# Designing a minibinder against ribosomal protein bL9

Target, large ribosomal subunit protein bL9 from an Actinomycetes bacterium: MPDAVLLQDVAGVGSKGSVVAVSKGYLRNYLVPRKLAQPATKSSLAVAEQAVASQAAAKAQIAVHSAELAELLGNTTLTISRQAGDDGRLFGSVTNADVAEAIKEARGVDLDRRKIKLDEPIKQTGTFMVELELEGGVAATVKTMVVAQ

Starting binder, 92 residues: SSSYEEEFLEAQIMLAILMEQLRKRIRGDPELRRIARKMERAIRALIEGRREEARRLVEEVEREVDRYEERHGNSVAIQLLRLMVRTIKEFV

Predicted starting complex, target first:
Amino acid sequence: MPDAVLLQDVAGVGSKGSVVAVSKGYLRNYLVPRKLAQPATKSSLAVAEQAVASQAAAKAQIAVHSAELAELLGNTTLTISRQAGDDGRLFGSVTNADVAEAIKEARGVDLDRRKIKLDEPIKQTGTFMVELELEGGVAATVKTMVVAQ
Amino acid sequence: SSSYEEEFLEAQIMLAILMEQLRKRIRGDPELRRIARKMERAIRALIEGRREEARRLVEEVEREVDRYEERHGNSVAIQLLRLMVRTIKEFV
């Protein structure tokens, strides 16, 4: 089966720019006439491989930036003061938005609160290891101390 | 479909770039150098089709990274190693 480079997304075959193995008849009689693919040549294969390499490099750069942020946050302790009863129960709560704001105050970093994985708001004083999912598949944690005012 | 083959090629390139970035951050730490060399062996095993060897090596790296982080705290080197571990695990 000859290799072809897709010029557009083709359902059930692949996405634009990918190299696919297709039957000679399918390529010649359907894909090529409709400008959905072209036969793979040395130059078209090189372009496709360069696209994969560019995607890998972009993802790696995002991952490196996220790793740097994860290091910063992993070495950070947040302190959030809230009113609490004598039993340590907060009168309110600490949400992922509050953690994001605390990070901004502590390190000057703007994080989308949706990156902060807090299953439910914190309702008591204590020390919490709050998990984050950063871009590029990088996980982070930030030590968060919730203290009574 | 070549989706798996495309993903595997992308992963190989990404692992190479991440390894280059890791090497810049070892800064003469012999324990990180040893872990990085084991990661290199895992990547080679994966590329050469030795999936079980790659899996065993990457699991060892993960445990060594856990112990290193426990003693030295988080760092970019640790995060790069963890990402490489997760990447290899998708293919073994």
């Amino acid at each position: 089966m000859p290799d072809a480079v897709l010029l557009q997304d083709v359902a059930g075959v692949g996405s634009k720019g990918s190299v696919v193995a297709v039957s000679k008849g399918y390529l010649r009689n359907y894909l090529v006439p409709r400008k959905l693919a072209q036969p793979a040549t040395k130059s078209s294969l090189a372009v496709a491989e360069q696209a994969v390499a560019s995607q890998a490099a972009a993802k790696a750069q995002i991952a490196v930036h996220s790793a740097e942020l994860a290091e910063l946050l992993g070495n950070t302790t947040l302190t959030i003061s809230r009113q609490a009863g004598d039993d340590g129960r907060l009168f309110g709560s600490v949400t992922n938005a509050d953690v994001a704001e605390a990070i901004k105050e502590a390190r000057g970093v703007d994080l989308d609160r949706r990156k902060i994985k807090l299953d439910e708001p914190i309702k008591q004083t204590g020390t919490f290891m709050v998990e984050l999912e950063l871009e590029g598949g990088v996980a982070a944690t930030v030590k968060t101390m919730v203290v009574a005012q | 479909s070549s989706s798996y083959e495309e993903e595997f090629l992308e992963a190989q390139i990404m692992l190479a770039i991440l390894m280059e970035q890791l090497r810049k951050r070892i800064r003469g730490d012999p324990e990180l150098r040893r872990i990085a060399r084991k990661m290199e062996r895992a990547i080679r095993a994966l590329i050469e089709g030795r999936r079980e060897e790659a899996r065993r090596l990457v699991e060892e790296v993960e445990r060594e990274v856990d112990r290193y982080e426990e003693r030295h705290g988080n760092s970019v080197a640790i995060q790069l190693l963890r990402l490489m571990v997760r990447t290899i695990k998708e293919f073994v």

The site centers on a helical, alanine-rich stretch of the target from Val52 to Glu71, flanked by strand and loop residues around Val19 and Val138. The binder meets it mainly with helices 1 and 4. All structures and binding outcomes here are computer predictions, not measurements.

## The paired helices at the interface

Problem: What does L83A do in binder helix 4?

Solution: It is predicted to stabilize the complex and enters the working design. Leu83 packs against target Ala63, which Ala83 only grazes. Binder Arg86 gains a hydrogen bond to the target's Gly136 backbone, while binder Asn74 and Gln79 lose their hold on target Ala70. A shorter side chain may let the helix settle more comfortably.

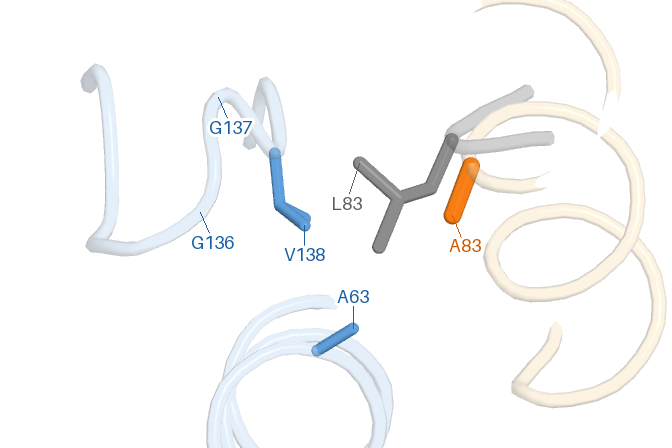
L83A near target Ala63 and Gly136 to Val138, with the old side chain gray, the new one orange and target residues blue. The close-ups each come from a single predicted structure, whose polar contacts are dashed; the text counts only contacts that most of the models share.

Problem: How does E6D, early in binder helix 1, fare?

Solution: It is predicted to be harmless but no improvement, and is set aside. Glu6 rests on target Ser18 and hydrogen-bonds to the Val19 backbone. The shorter aspartate merely brushes target Val52, suggesting those contacts are dispensable.

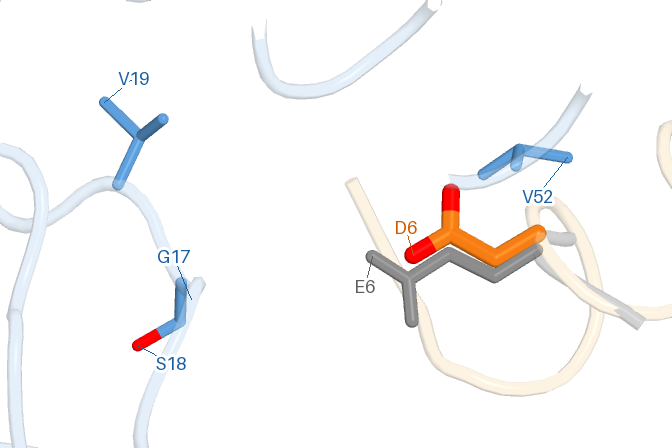
E6D beside target Ser18, Val19 and Val52.

Problem: What follows from R25E in helix 1 together with R86Q in helix 4?

Solution: The pair is expected to hurt severely and is dropped. Binder Arg25 forms a salt bridge with target Glu68, and Arg86 bonds to the target's Gly136 backbone. The candidate has no reliable modelled pose. Glu25 could repel Glu68, and glutamine has less reach than arginine, but their effects cannot be separated.

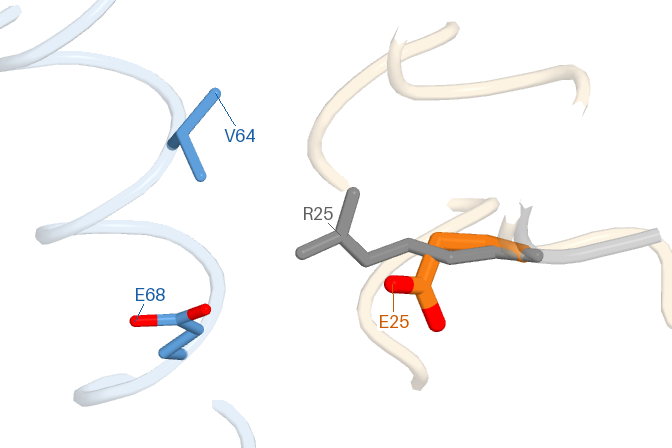
R25E, overlaid on the earlier design's pose, near target Val64 and Glu68.

Problem: What about M14F in helix 1 with V76A in helix 4?

Solution: Together they are expected to help, and both join the working design. Phe14 keeps methionine's contacts with target Lys59 and Ala60 and adds Ala63, plausibly because a flat ring covers small side chains well. Ala76 loses valine's contact with target Glu68 but retains Ala67 and Glu71, including a backbone hydrogen bond to the latter. Binder Leu18 also reaches target Ala63, and Leu80 reaches Ala67. Neither mutation can be credited alone.

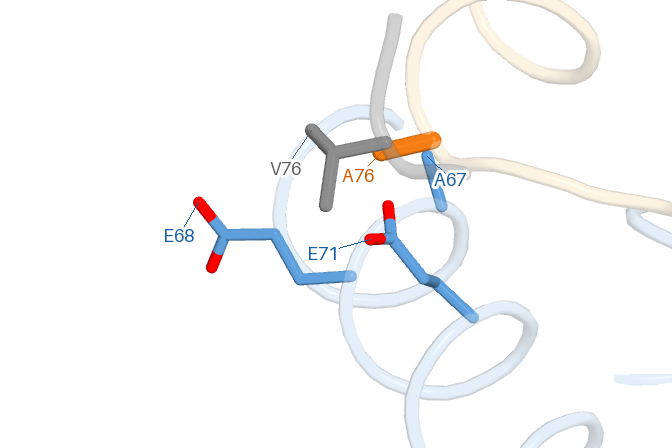
V76A facing target Ala67, Glu68 and Glu71.

Problem: Does reversing a charge with E6R matter?

Solution: Predicted binding hardly moves, so Glu6 stays. Arginine trades target Ser18 and Val19 for packing on Val52 and a hydrogen bond to Gln55. This position seems to accept either charge.

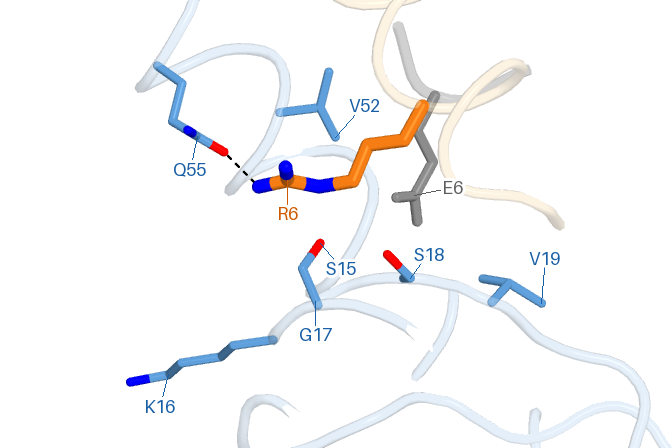
E6R among target Ser18, Val19, Val52 and Gln55.

## Helix 4 and its preceding loop

Problem: How does the candidate with A83V compare?

Solution: The mutation is predicted to be neutral and is not kept. Ala83 has no persistent target contact, and valine only skims target Ala63, Gly136 and Val138. Binder Arg86 switches from target Gly136 to Gly137, while binder Glu6 loses its hydrogen bond and Leu18 its Ala63 contact. Both residues shorter than leucine apparently fit here.

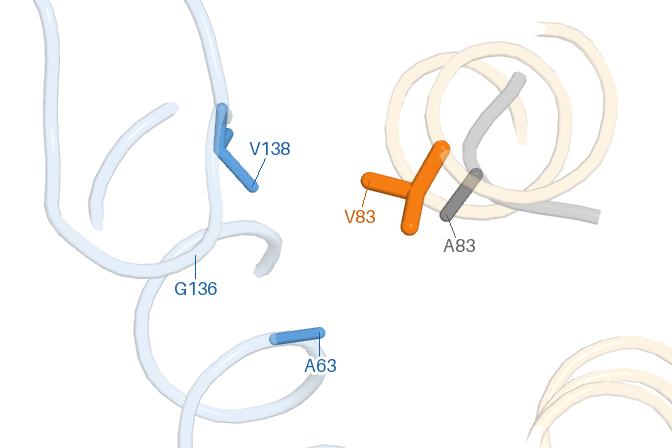
A83V near target Ala63, Gly136 and Val138.

Problem: What happens when L80F puts a ring in helix 4?

Solution: It is predicted to destabilize the complex greatly, so Leu80 remains. Leucine packs on target Val64 and Ala67, whereas phenylalanine leaves the model without a trustworthy pose. The rigid ring may be too bulky for this spot.

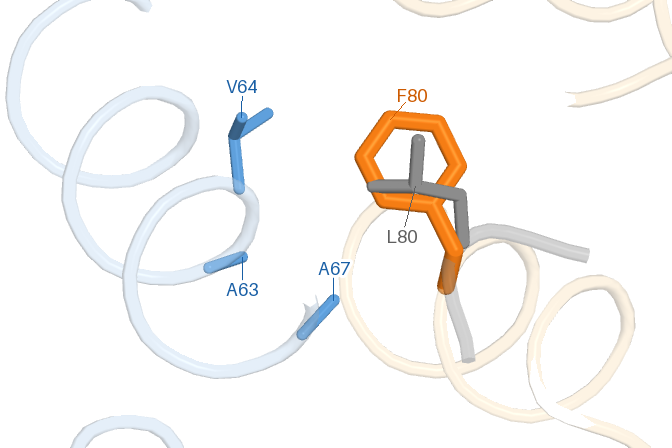
L80F beside target Ala63, Val64 and Ala67.

Problem: What is the effect of N74G, in the loop before helix 4?

Solution: It is expected neither to help nor to hurt, and is left out. Asn74 only brushes target Ala70, Glu71 and Ala139, and glycine makes no lasting contact. There seems little to lose here.

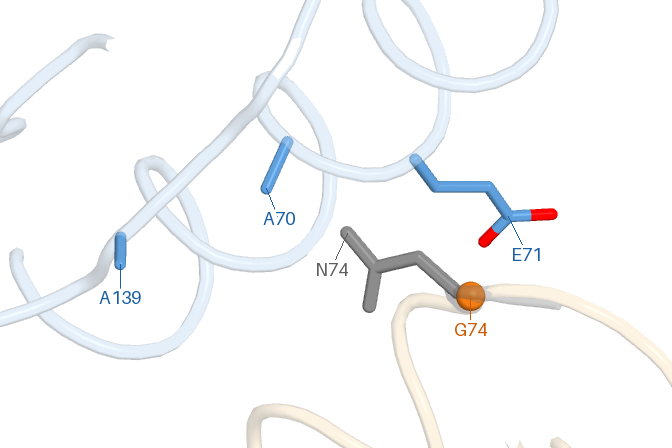
N74G near target Ala70, Glu71 and Ala139.

Problem: And if N74G is combined with I17V in helix 1?

Solution: This combination is predicted to be harmful and is discarded. Gly74 again makes no lasting contact. Ile17 spans target Ala57 and Ala60, but valine, one carbon smaller, holds only Ala60. Since N74G alone is neutral, lost packing at position 17 is the likely cause.

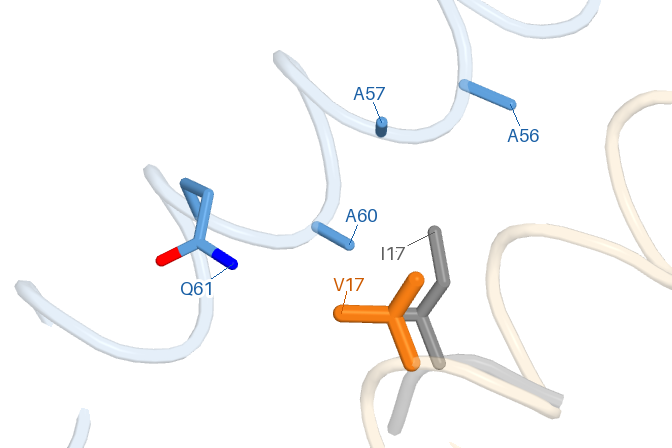
I17V facing target Ala56, Ala57, Ala60 and Gln61.

## Helix 1 and the binder's outer surface

Problem: What does L9I do in helix 1?

Solution: The swap is predicted to be harmless, without benefit, and Leu9 stays. Both hydrophobic side chains pack on target Val52. Binder Arg86 picks up a bond to the target's Gly137 backbone, to no apparent effect.

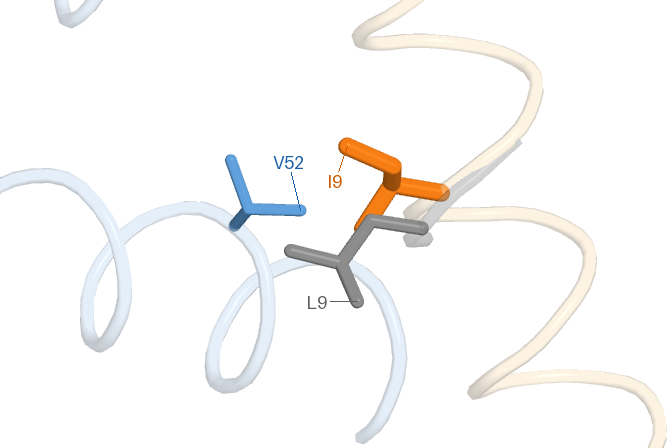
L9I beside target Val52.

Problem: How does R67E in binder helix 3 fare?

Solution: Expected binding is about the same, and the mutation is not adopted. Neither side chain steadily touches the target, which probably explains the indifference to charge. Binder Arg86 again gains the bond to target Gly137.

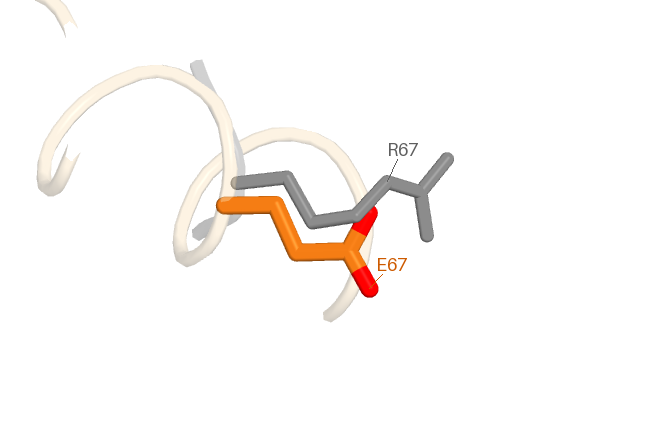
R67E, with no target residue close enough to draw.

Problem: What comes of pairing I17V with Q21F along helix 1?

Solution: The pair is expected to hurt, leaving the working design unchanged. Val17 again misses target Ala57. Phe21 keeps glutamine's contact with target Val64 and adds Gln61, while binder Glu6 loses its hydrogen bond. The recurring valine is the natural suspect, though Phe21 is never tested alone.

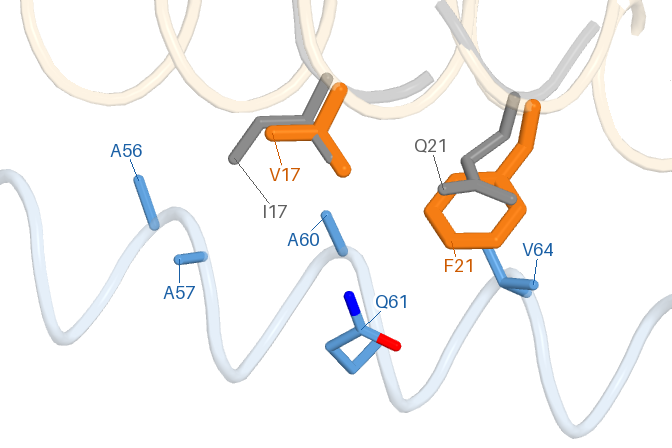
I17V and Q21F along target Ala56, Ala57, Ala60, Gln61 and Val64.

Problem: How do E6Y and L18M, both in helix 1, perform?

Solution: They are predicted to make little difference and are not carried forward. Tyr6 gives up glutamate's Ser18 contact and hydrogen bond to lie against target Val19, Ala48, Glu49 and Val52. Met18 covers target Ala60 and Ala63 as leucine does, and binder Ser2 gains a hydrogen bond to target Asp3. The added contacts bring no evident reward.

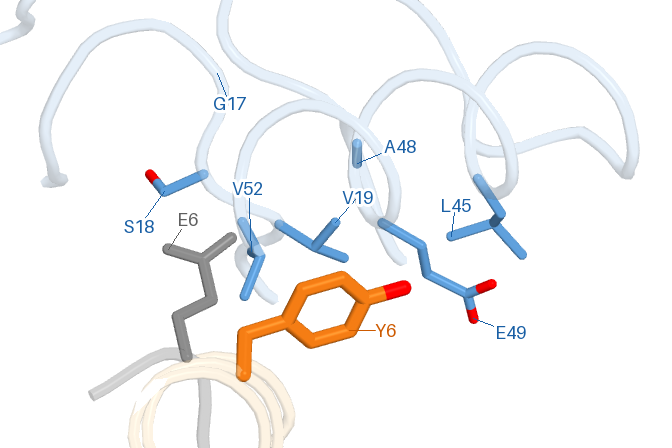
E6Y among target Ser18, Val19, Ala48, Glu49 and Val52.

Problem: What about E6L in helix 1 with L80P in helix 4?

Solution: The pair is predicted to be very harmful and is rejected. Leu6 takes up the same target contacts as Tyr6, while Pro80 keeps target Ala67 but loses Val64. Binder Ser2 and Leu9 gain packing, but Leu18 loses target Ala63 and Arg86 its Gly136 bond. Position 6 is otherwise tolerant and proline disrupts helices, so L80P is probably responsible, although it is not isolated.

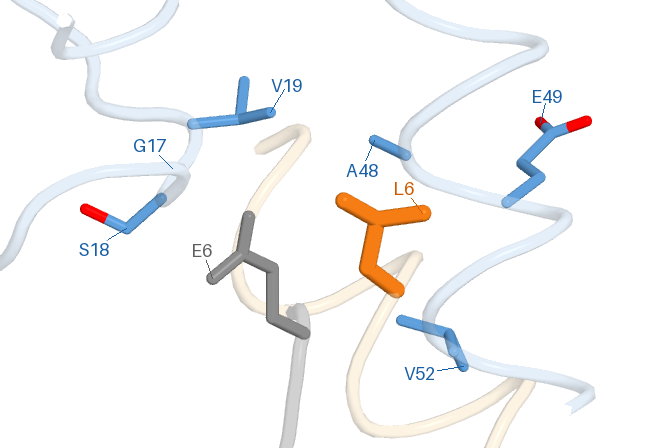
E6L near target Val19, Ala48, Glu49 and Val52.

Problem: What does shortening a helix 1 side chain with L9A do?

Solution: No real change in binding is predicted, and the working design keeps Leu9. Leucine packs on target Val52, which alanine scarcely reaches, so this contact appears to contribute little.

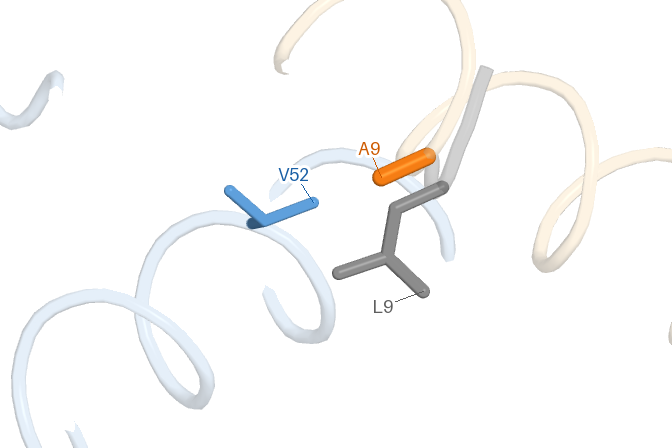
L9A beside target Val52.

## The whole interface

The best design carries M14F, V76A and L83A, and is predicted to bind far better than the start, with a confidently modelled interface.

Final binder: SSSYEEEFLEAQIFLAILMEQLRKRIRGDPELRRIARKMERAIRALIEGRREEARRLVEEVEREVDRYEERHGNSAAIQLLRAMVRTIKEFV

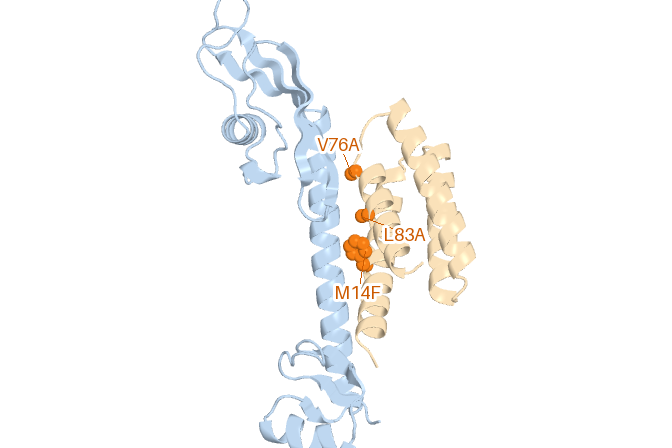
The final complex, with the target pale blue, the binder pale orange and side chains changed from the start as orange spheres.

The predictions favor closely fitted hydrophobic side chains over the target's alanine-rich helix. On the binder, that means Ile17 across target Ala57 and Ala60, and Leu80 against target Val64 and Ala67, with Ile13 and Leu18 packing nearby. They favor a small residue, alanine or valine, at binder position 83, and Phe14 paired with Ala76.

At the edges, they favor keeping binder Arg25 and Arg86, tested only together, facing target Glu68 and the Gly136 backbone. Binder positions 6, 9, 67 and 74 tolerate the substitutions tried. The predictions argue against shortening Ile17, putting phenylalanine or probably proline at position 80, and replacing both interface arginines at once.